# Designing a nanobody against Mini-ribonuclease 3

The target was Mini-ribonuclease 3 from Eubacteriales.

Target sequence: MNCEELNLTLSCNEAKQLNPLVLAYIGDAAYEIFVRTYLLNKNINLNAHKLHVKGIKYVNAHAQSEYMKRLMDKISEEEIGIFKRGRNAKSPTVPKNANVTEYRMATGFETLLGYLHISGQKERLKEIFEFIIGEGEV

Starting nanobody, numbered sequentially along the chain: DVQLQESGGGLVQAGGSLRLSCAASGSFSSFDFAGWWRQAPGKEREFVARIDSGGEIKLADSVKGRFTISIDSAENTLALQMNRLKPEDTAVYYCFAFSDSKYWGQGTQVTVSS

This is the structural model for those sequences.
């Protein structure tokens, strides 16, 4: 395996064929990287523990659900379709004590981000992340 | 196909109040969430207030303490009570609901004069 295989980019049609939970798997990582980079930039002198604590407020299921609901006026019918596939996918595990509705909304959010990531839509991801930064902590 | 219709907009002086209503052809309790967005001239549409399934309410920071959102189950209407209005609250206010699709009303103009 070489470094070019780490830059996998699929067409939109190919990305849509992936299992929505696989897309959420990718989206979780892509979103985490954005959040961690943003928080480090804003808090250059904090240690990893304090950065982690701040990050939880952005990446937890409640926050992801809230950002997704606020994004609805800015996402296309295609993007809603991708989100719904993730929201409606059967998850083998839901965290104990989790709000099921929030968890499913968060999975749909990550599915959308994963779709945008794997299909190479970098400017669209930037727009969504800039929106989230503008909303702040929820 | 759900149809949403806003009413109650108008002109008001700063510090005043308005109550917006949104009537729906379907029950508001059947949506994943419903609420209000607004768009000021030259700006993007922004979130104002929302009621989620289960009754949880969310408000944008800019309106907390001034705006209240509620559902009247008997009338099947979604209401936005707007108090202590400021000129920056001037916008077209849109009723919004989501379940499997996005549903928007046509909007009602709110103008707050100084």
């Amino acid at each position: 395996m070489n470094c070019e295989e780490l830059n996998l980019t699929l067409s939109c049609n190919e990305a849509k064929q992936l299992n929505p939970l696989v897309l959420a798997y990718i989206g979780d990582a892509a979103y985490e990287i954005f959040v961690r980079t943003y928080l480090l930039n804003k808090n250059i002198n904090l240690n990893a523990h304090k950065l982690h604590v701040k990050g939880i407020k952005y990446v937890n299921a409640h926050a992801q659900s809230e950002y997704m609901k606020r994004l609805m006026d800015k996402i296309s019918e295609e993007e809603i379709g991708i989100f719904k596939r993730g929201r409606n996918a059967k998850s083998p595990t839901v965290p104990k004590n989790a709000n099921v509705t929030e968890y499913r909304m968060a999975t749909g959010f990550e599915t959308l981000l994963g779709y945008l990531h794997i299909s190479g839509q970098k400017e669209r991801l930037k727009e969504i992340f800039e929106f989230i930064i503008g909303e702040g902590e929820v | 196909d759900v149809q949403l219709q806003e009413s109650g907009g108008g002109l008001v002086q700063a510090g005043g109040s308005l109550r917006l209503s949104c009537a729906a052809s379907g029950s508001f309790s059947s949506f994943d969430f419903a609420g209000w967005w607004r768009q000021a001239p030259g700006k993007e549409r922004e979130f104002v207030a929302r009621i989620d399934s289960g009754g949880e309410i969310k408000l944008a920071d800019s309106v907390k303490g001034r705006f209240t959102i509620s559902i009247d189950s008997a009338e099947n209407t979604l209401a936005l009570q707007m108090n202590r209005l400021k000129p920056e609250d001037t916008a077209v206010y849109y009723c919004f609901a989501f379940s499997d699709s996005k549903y928007w009303g046509q909007g009602t103009q709110v103008t707050v004069s100084s």

All structures and binding outcomes here are computed predictions, with no measurements behind them.

1. The first candidate was F33L/R50E/S99A. Nanobody F33 lay against target K69 and M72, R50 formed a salt bridge with target E66, and S99 grazed target R87. Relative to the starting design, the changes were predicted to strongly disfavor complex formation. No reliable pose emerged, so the start remained the current lead. Glutamate may have repelled target E66, but the three effects could not be separated.

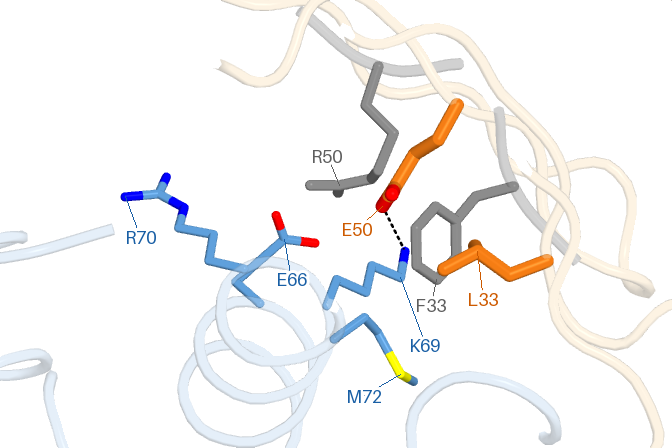
R50E and F33L are shown with target E66, K69, R70 and M72, with old side chains gray, new ones orange and target residues blue. These views use one predicted model apiece and draw its polar contacts as dashes; the text goes by what most predictions agree on, which may be fewer bonds.

2. F98L changed a CDR3 ring that rested on target M72, I80 and F83. The variant's predicted binding fell far short of the current lead's, and its position on the target was uncertain. Leucine is also hydrophobic, so this patch probably required the ring's size or flat shape.

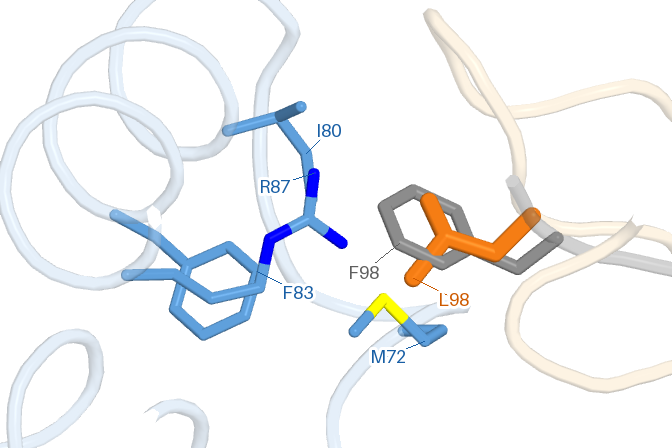
F98L is shown with target M72, I80 and F83.

3. K58F replaced a CDR2 lysine that hydrogen-bonded to target H62 and leaned on target E66. It rendered the nanobody less potent in predicted binding. Phenylalanine kept the packing but could not form the hydrogen bond, suggesting that a polar tip was useful here.

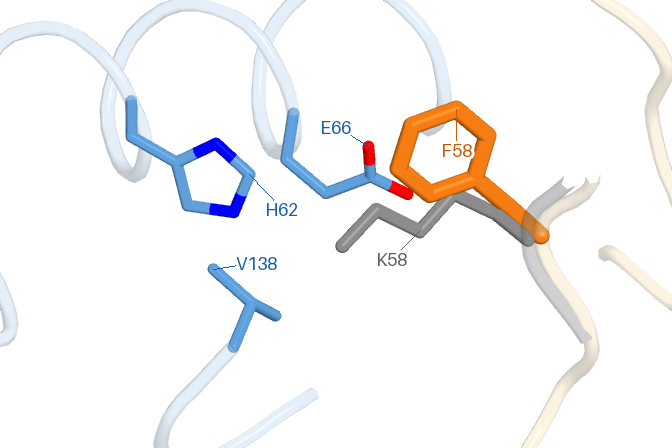
K58F is shown with target H62, E66 and V138.

4. R50P/D52Y/E56D altered CDR2, where R50 and D52 formed salt bridges with target E66 and K69, respectively, and E56 sat near target E102. The modelled grip was far looser than before, with no dependable pose. Removing both bridges was a plausible cause, as was backbone strain from proline.

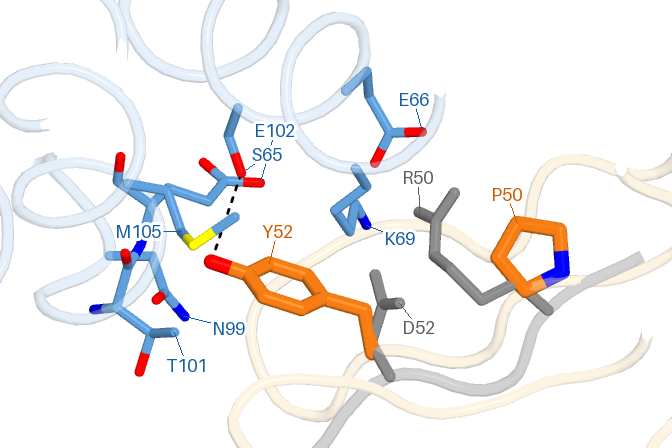
D52Y and R50P are shown with target E66, K69 and E102.

5. F33Y added a hydroxyl to the CDR1 ring touching target K69 and M72. Compared with the current lead, it was predicted to weigh heavily against complex formation. No convincing complex was found, perhaps because the site had neither room nor a partner for a buried hydroxyl.

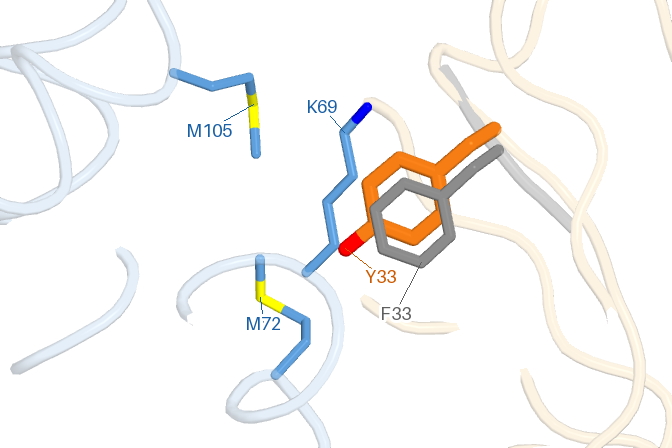
F33Y is shown with target K69, M72 and M105.

6. F33M/R50P/L59I replaced the ring on target K69 and M72, the arginine paired with target E66, and a leucine that brushed target R70. In computed binding, this candidate greatly underperformed the current lead. Its contacts could not be assigned, though losing both aromatic packing and a salt bridge may have contributed.

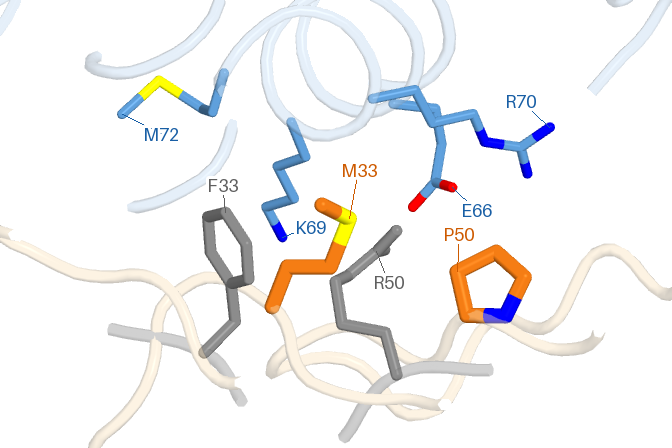
F33M and R50P are shown with target E66, K69, R70 and M72.

7. F33E put an acid in place of the ring lying on target K69 and M72. The change made the nanobody a much less potent binder in the prediction, without a settled pose. Despite the nearby lysine, the site appeared to need nonpolar surface, which suits both methionine and lysine's hydrocarbon stem.

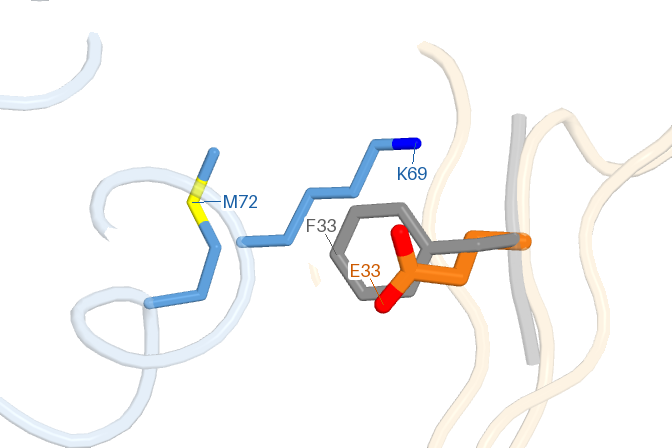
F33E is overlaid on the current lead's pose beside target K69 and M72.

8. Next came R50H/L59Y/S99E. Nanobody R50 paired with target E66 but lay near the target's positive K69 and R70, while L59 and S99 only skimmed target R70 and R87. The predicted grip was tighter than before, and this candidate became the current lead. H50 hydrogen-bonded to target E66 and packed against it and target K69, whereas Y59 remained peripheral. Backbone hydrogen bonds linked E99 to target R87 and K58 to target V138, although D52 lost its packing on target K69. Relief of charge repulsion may have helped, but no single change could be credited.

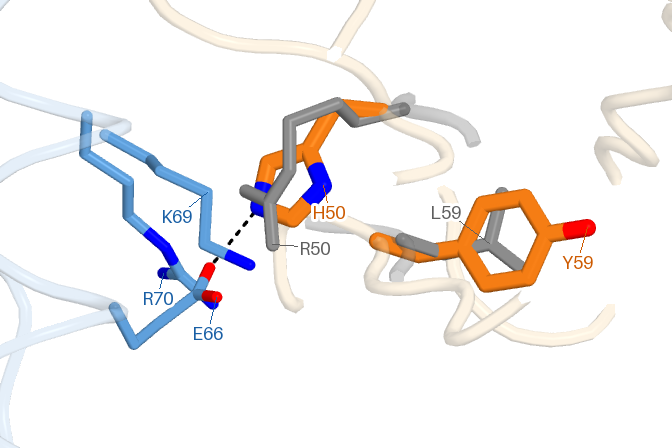
R50H and L59Y are shown with target E66, K69 and R70.

9. F96Y/F98L/D100E altered CDR3. F96 touched target M72, F98 covered target M72, I80 and F83, and D100 engaged target K84 and R87. Against the current lead, the combination was computed to strongly disfavor association, and it gave no trustworthy pose. F98L had been damaging alone and might have been sufficient here.

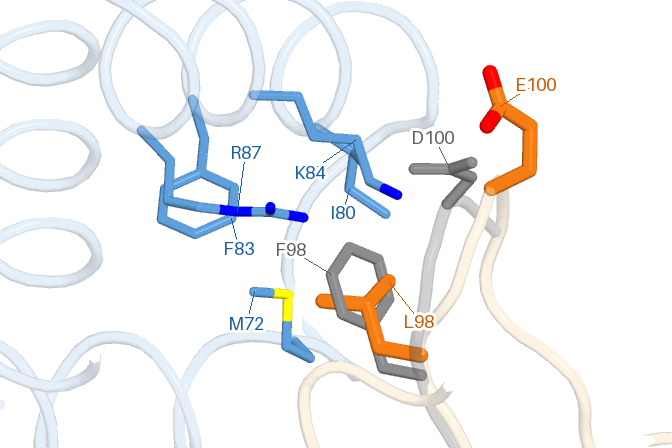
F98L and D100E are shown with target M72, I80, F83, K84 and R87.

10. A34P/H50R/S53A changed an alanine without stable contacts, the histidine on target E66 and K69, and a serine just reaching target T101. Predicted binding trailed the current lead's by a wide margin. R50 regained its salt bridge but brought positive charge beside target K69. New contacts appeared, including A53 with target T101 and E44 with target K74, yet F98 left target M72 and E99 lost its bond to target R87. Renewed repulsion or distortion by proline could have been responsible.

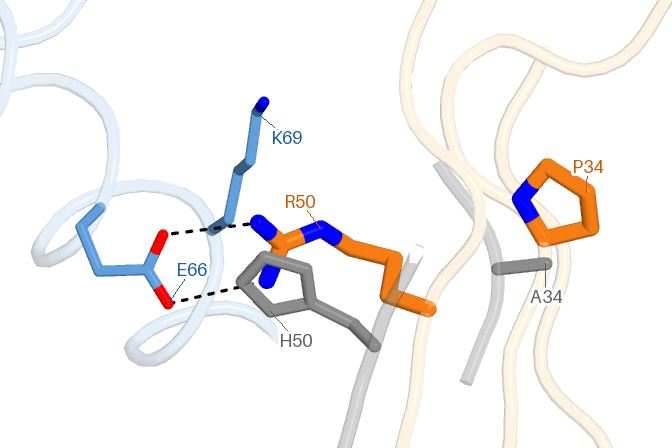
H50R and A34P are shown with target E66 and K69.

11. H50Y replaced the histidine that hydrogen-bonded to target E66 and rested on target K69. It rendered the nanobody more potent in predicted binding and was carried into the current lead. Y50 hydrogen-bonded to target E66 and R70 while packing against target K69 and R70. A larger, neutral ring whose hydroxyl can donate and accept hydrogen bonds probably suited these mixed charges. That apparently outweighed the loss of K58's bond to target V138 and the approach of acidic D52 and E56 to target E66.

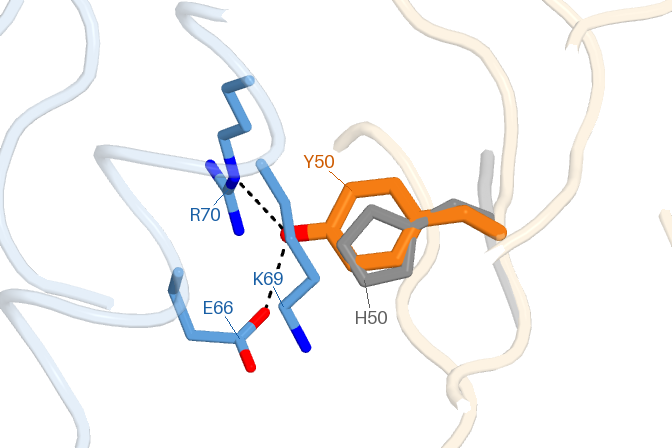
H50Y is shown with target E66, K69 and R70.

12. D32E/F33M/K102E followed. D32 paired with target R87, F33 lay on target K69 and M72, and nanobody K102 touched target M72 and I80 while bonding to the backbone of target I75. The expected grip was much looser than before, and no clear pose remained. Glutamate cannot replace lysine as a hydrogen-bond donor, but losing the F33 ring was another likely cause.

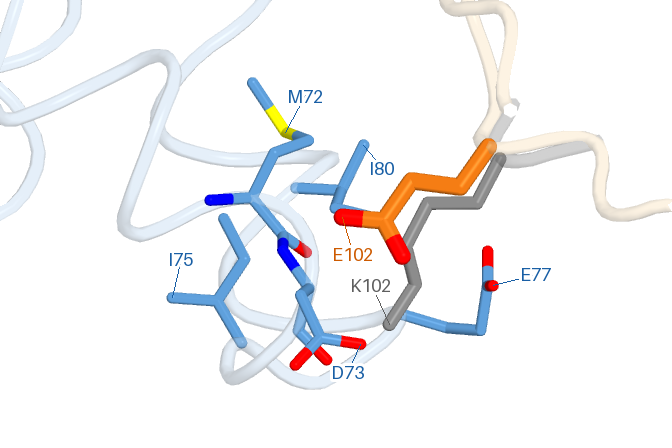
K102E is overlaid on the current lead's pose beside target M72, I75 and I80.

13. F98N exchanged the ring on target M72, I80 and F83 for a small amide. Relative to the current lead, it made the modelled complex far less favorable. No placement was reliable, consistent with a short polar side chain failing to cover a hydrophobic patch.

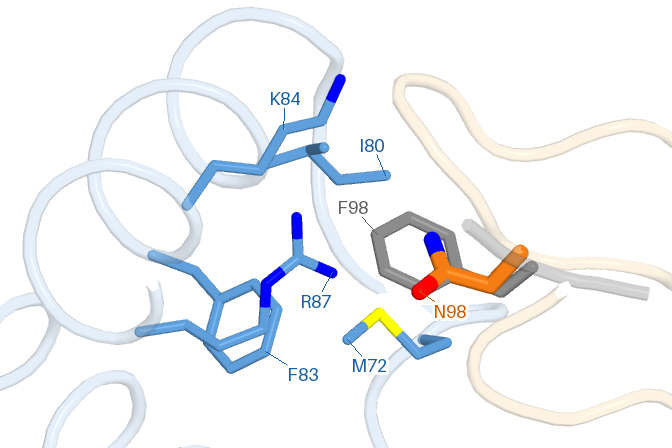
F98N is shown with target M72, I80 and F83.

14. F33T/Y50F/F96V replaced two rings that touched target M72 and removed the hydroxyl from the tyrosine bonded to target E66 and R70. The variant was predicted to bind far more poorly than the current lead, and its geometry was unresolved. Packing and hydrogen bonding probably both suffered, leaving the hydroxyl's own value unknown.

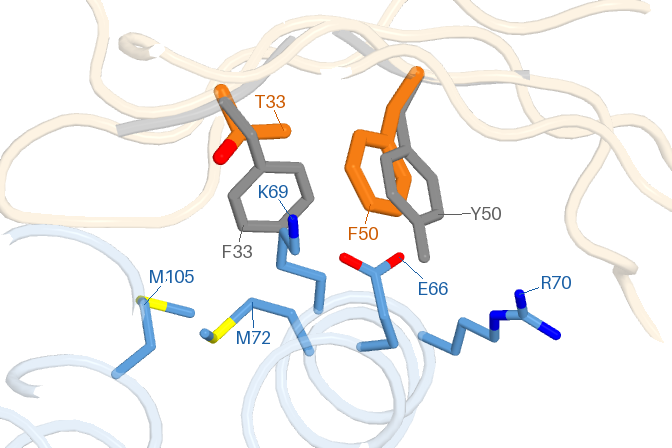
Y50F and F33T are overlaid on the current lead's pose beside target E66, K69, R70 and M72.

15. Y50D replaced the tyrosine spanning target E66, K69 and R70. It left the nanobody far less potent in computed binding, with no credible pose. Although two of those neighbors were positive, aspartate probably offered too little packing surface and repelled target E66.

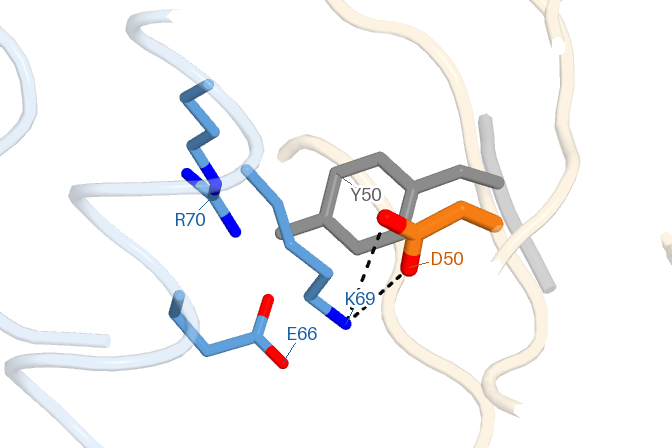
Y50D is shown with target E66, K69 and R70.

16. S30D/Y50R/E99S changed a serine with no lasting contact, the tyrosine on target E66, K69 and R70, and the glutamate linked to target R87. The modelled grip loosened greatly. R50 bridged to target E66 but again faced the target's positive K69 and R70, while D30 and S99 made no persistent contacts. Repulsion and the lost backbone bond may both have mattered.

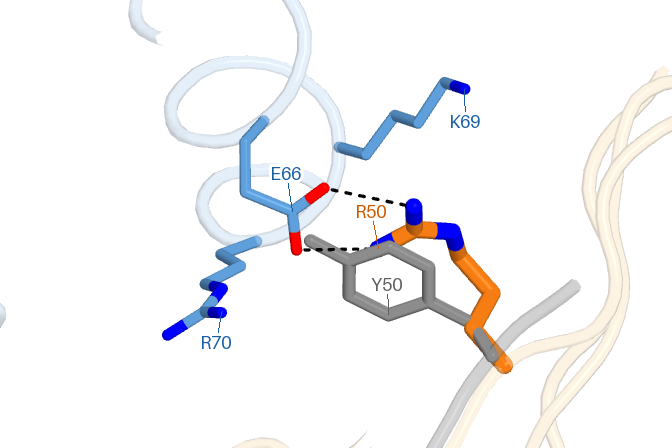
Y50R is shown with target E66, K69 and R70.

17. S53N/E56Q/F98M altered a serine grazing target T101, an acid near target E66 and E102, and the ring on target M72, I80 and F83. Compared with the current lead, it was predicted to sharply disfavor complex formation. N53 stayed marginal and Q56 gained a hydrogen bond to target E102. However, M98 touched target K84 instead of F83, and D100 lost its salt bridge with target R87. Disturbing CDR3 probably cost more than the new bond supplied.

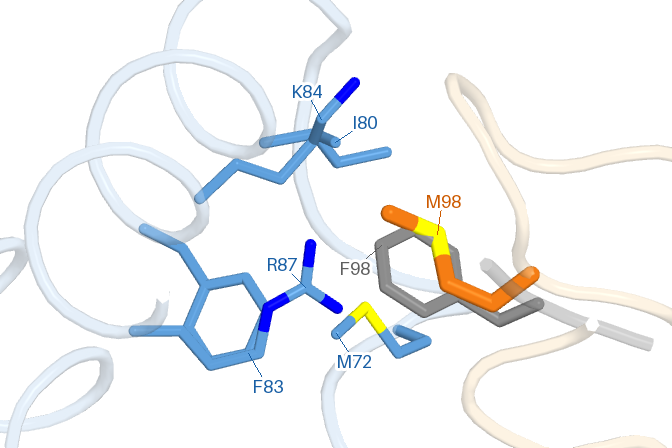
F98M is shown with target M72, I80, F83 and K84.

18. F33Y/Y50T/D52S changed three neighbors of target K69: F33 and Y50 packed against it, and D52 formed a salt bridge with it. Predicted binding greatly underperformed that of the current lead, and the pose was indeterminate. F33Y had already been harmful alone, and the two smaller side chains may have added to the loss.

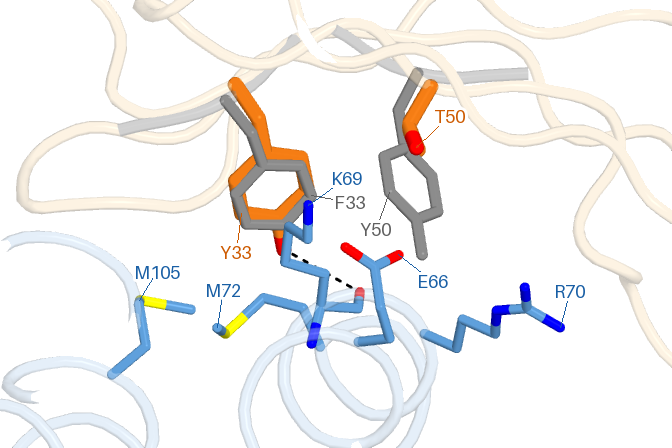
F33Y and Y50T are shown with target E66, K69, R70 and M72.

The best design was candidate 11, carrying R50Y/L59Y/S99E relative to the start. It was predicted to bind far better than the starting nanobody, with moderate confidence in its modelled interface.

Final sequence: DVQLQESGGGLVQAGGSLRLSCAASGSFSSFDFAGWWRQAPGKEREFVAYIDSGGEIKYADSVKGRFTISIDSAENTLALQMNRLKPEDTAVYYCFAFEDSKYWGQGTQVTVSS

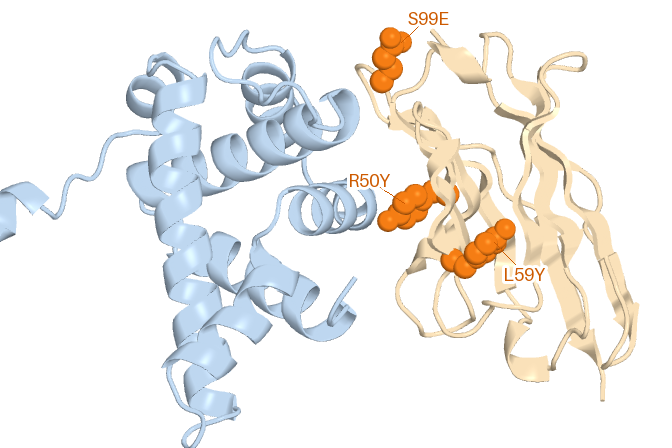
The final complex is shown with the target pale blue, the nanobody pale orange and the side chains changed by R50Y/L59Y/S99E as orange spheres.

The predictions favored a binder that kept phenylalanine at 33, against target K69 and M72, and at 98, against target M72, I80 and F83. Even the conservative F33Y and F98L were costly. At binder position 50 they favored a neutral, hydrogen-bonding ring for target E66, K69 and R70, with tyrosine the best tried, and at 58 they preferred lysine to phenylalanine. The best model also retained binder D32 and D100 paired with target R87, D52 with target K69, and F96 and K102 on target M72. Those positions, like 59 and 99, were never changed alone, so their requirements remained less certain. The changes to avoid were replacing F33 or F98, putting an acid at 50, and probably restoring arginine there or introducing proline at 34 or 50.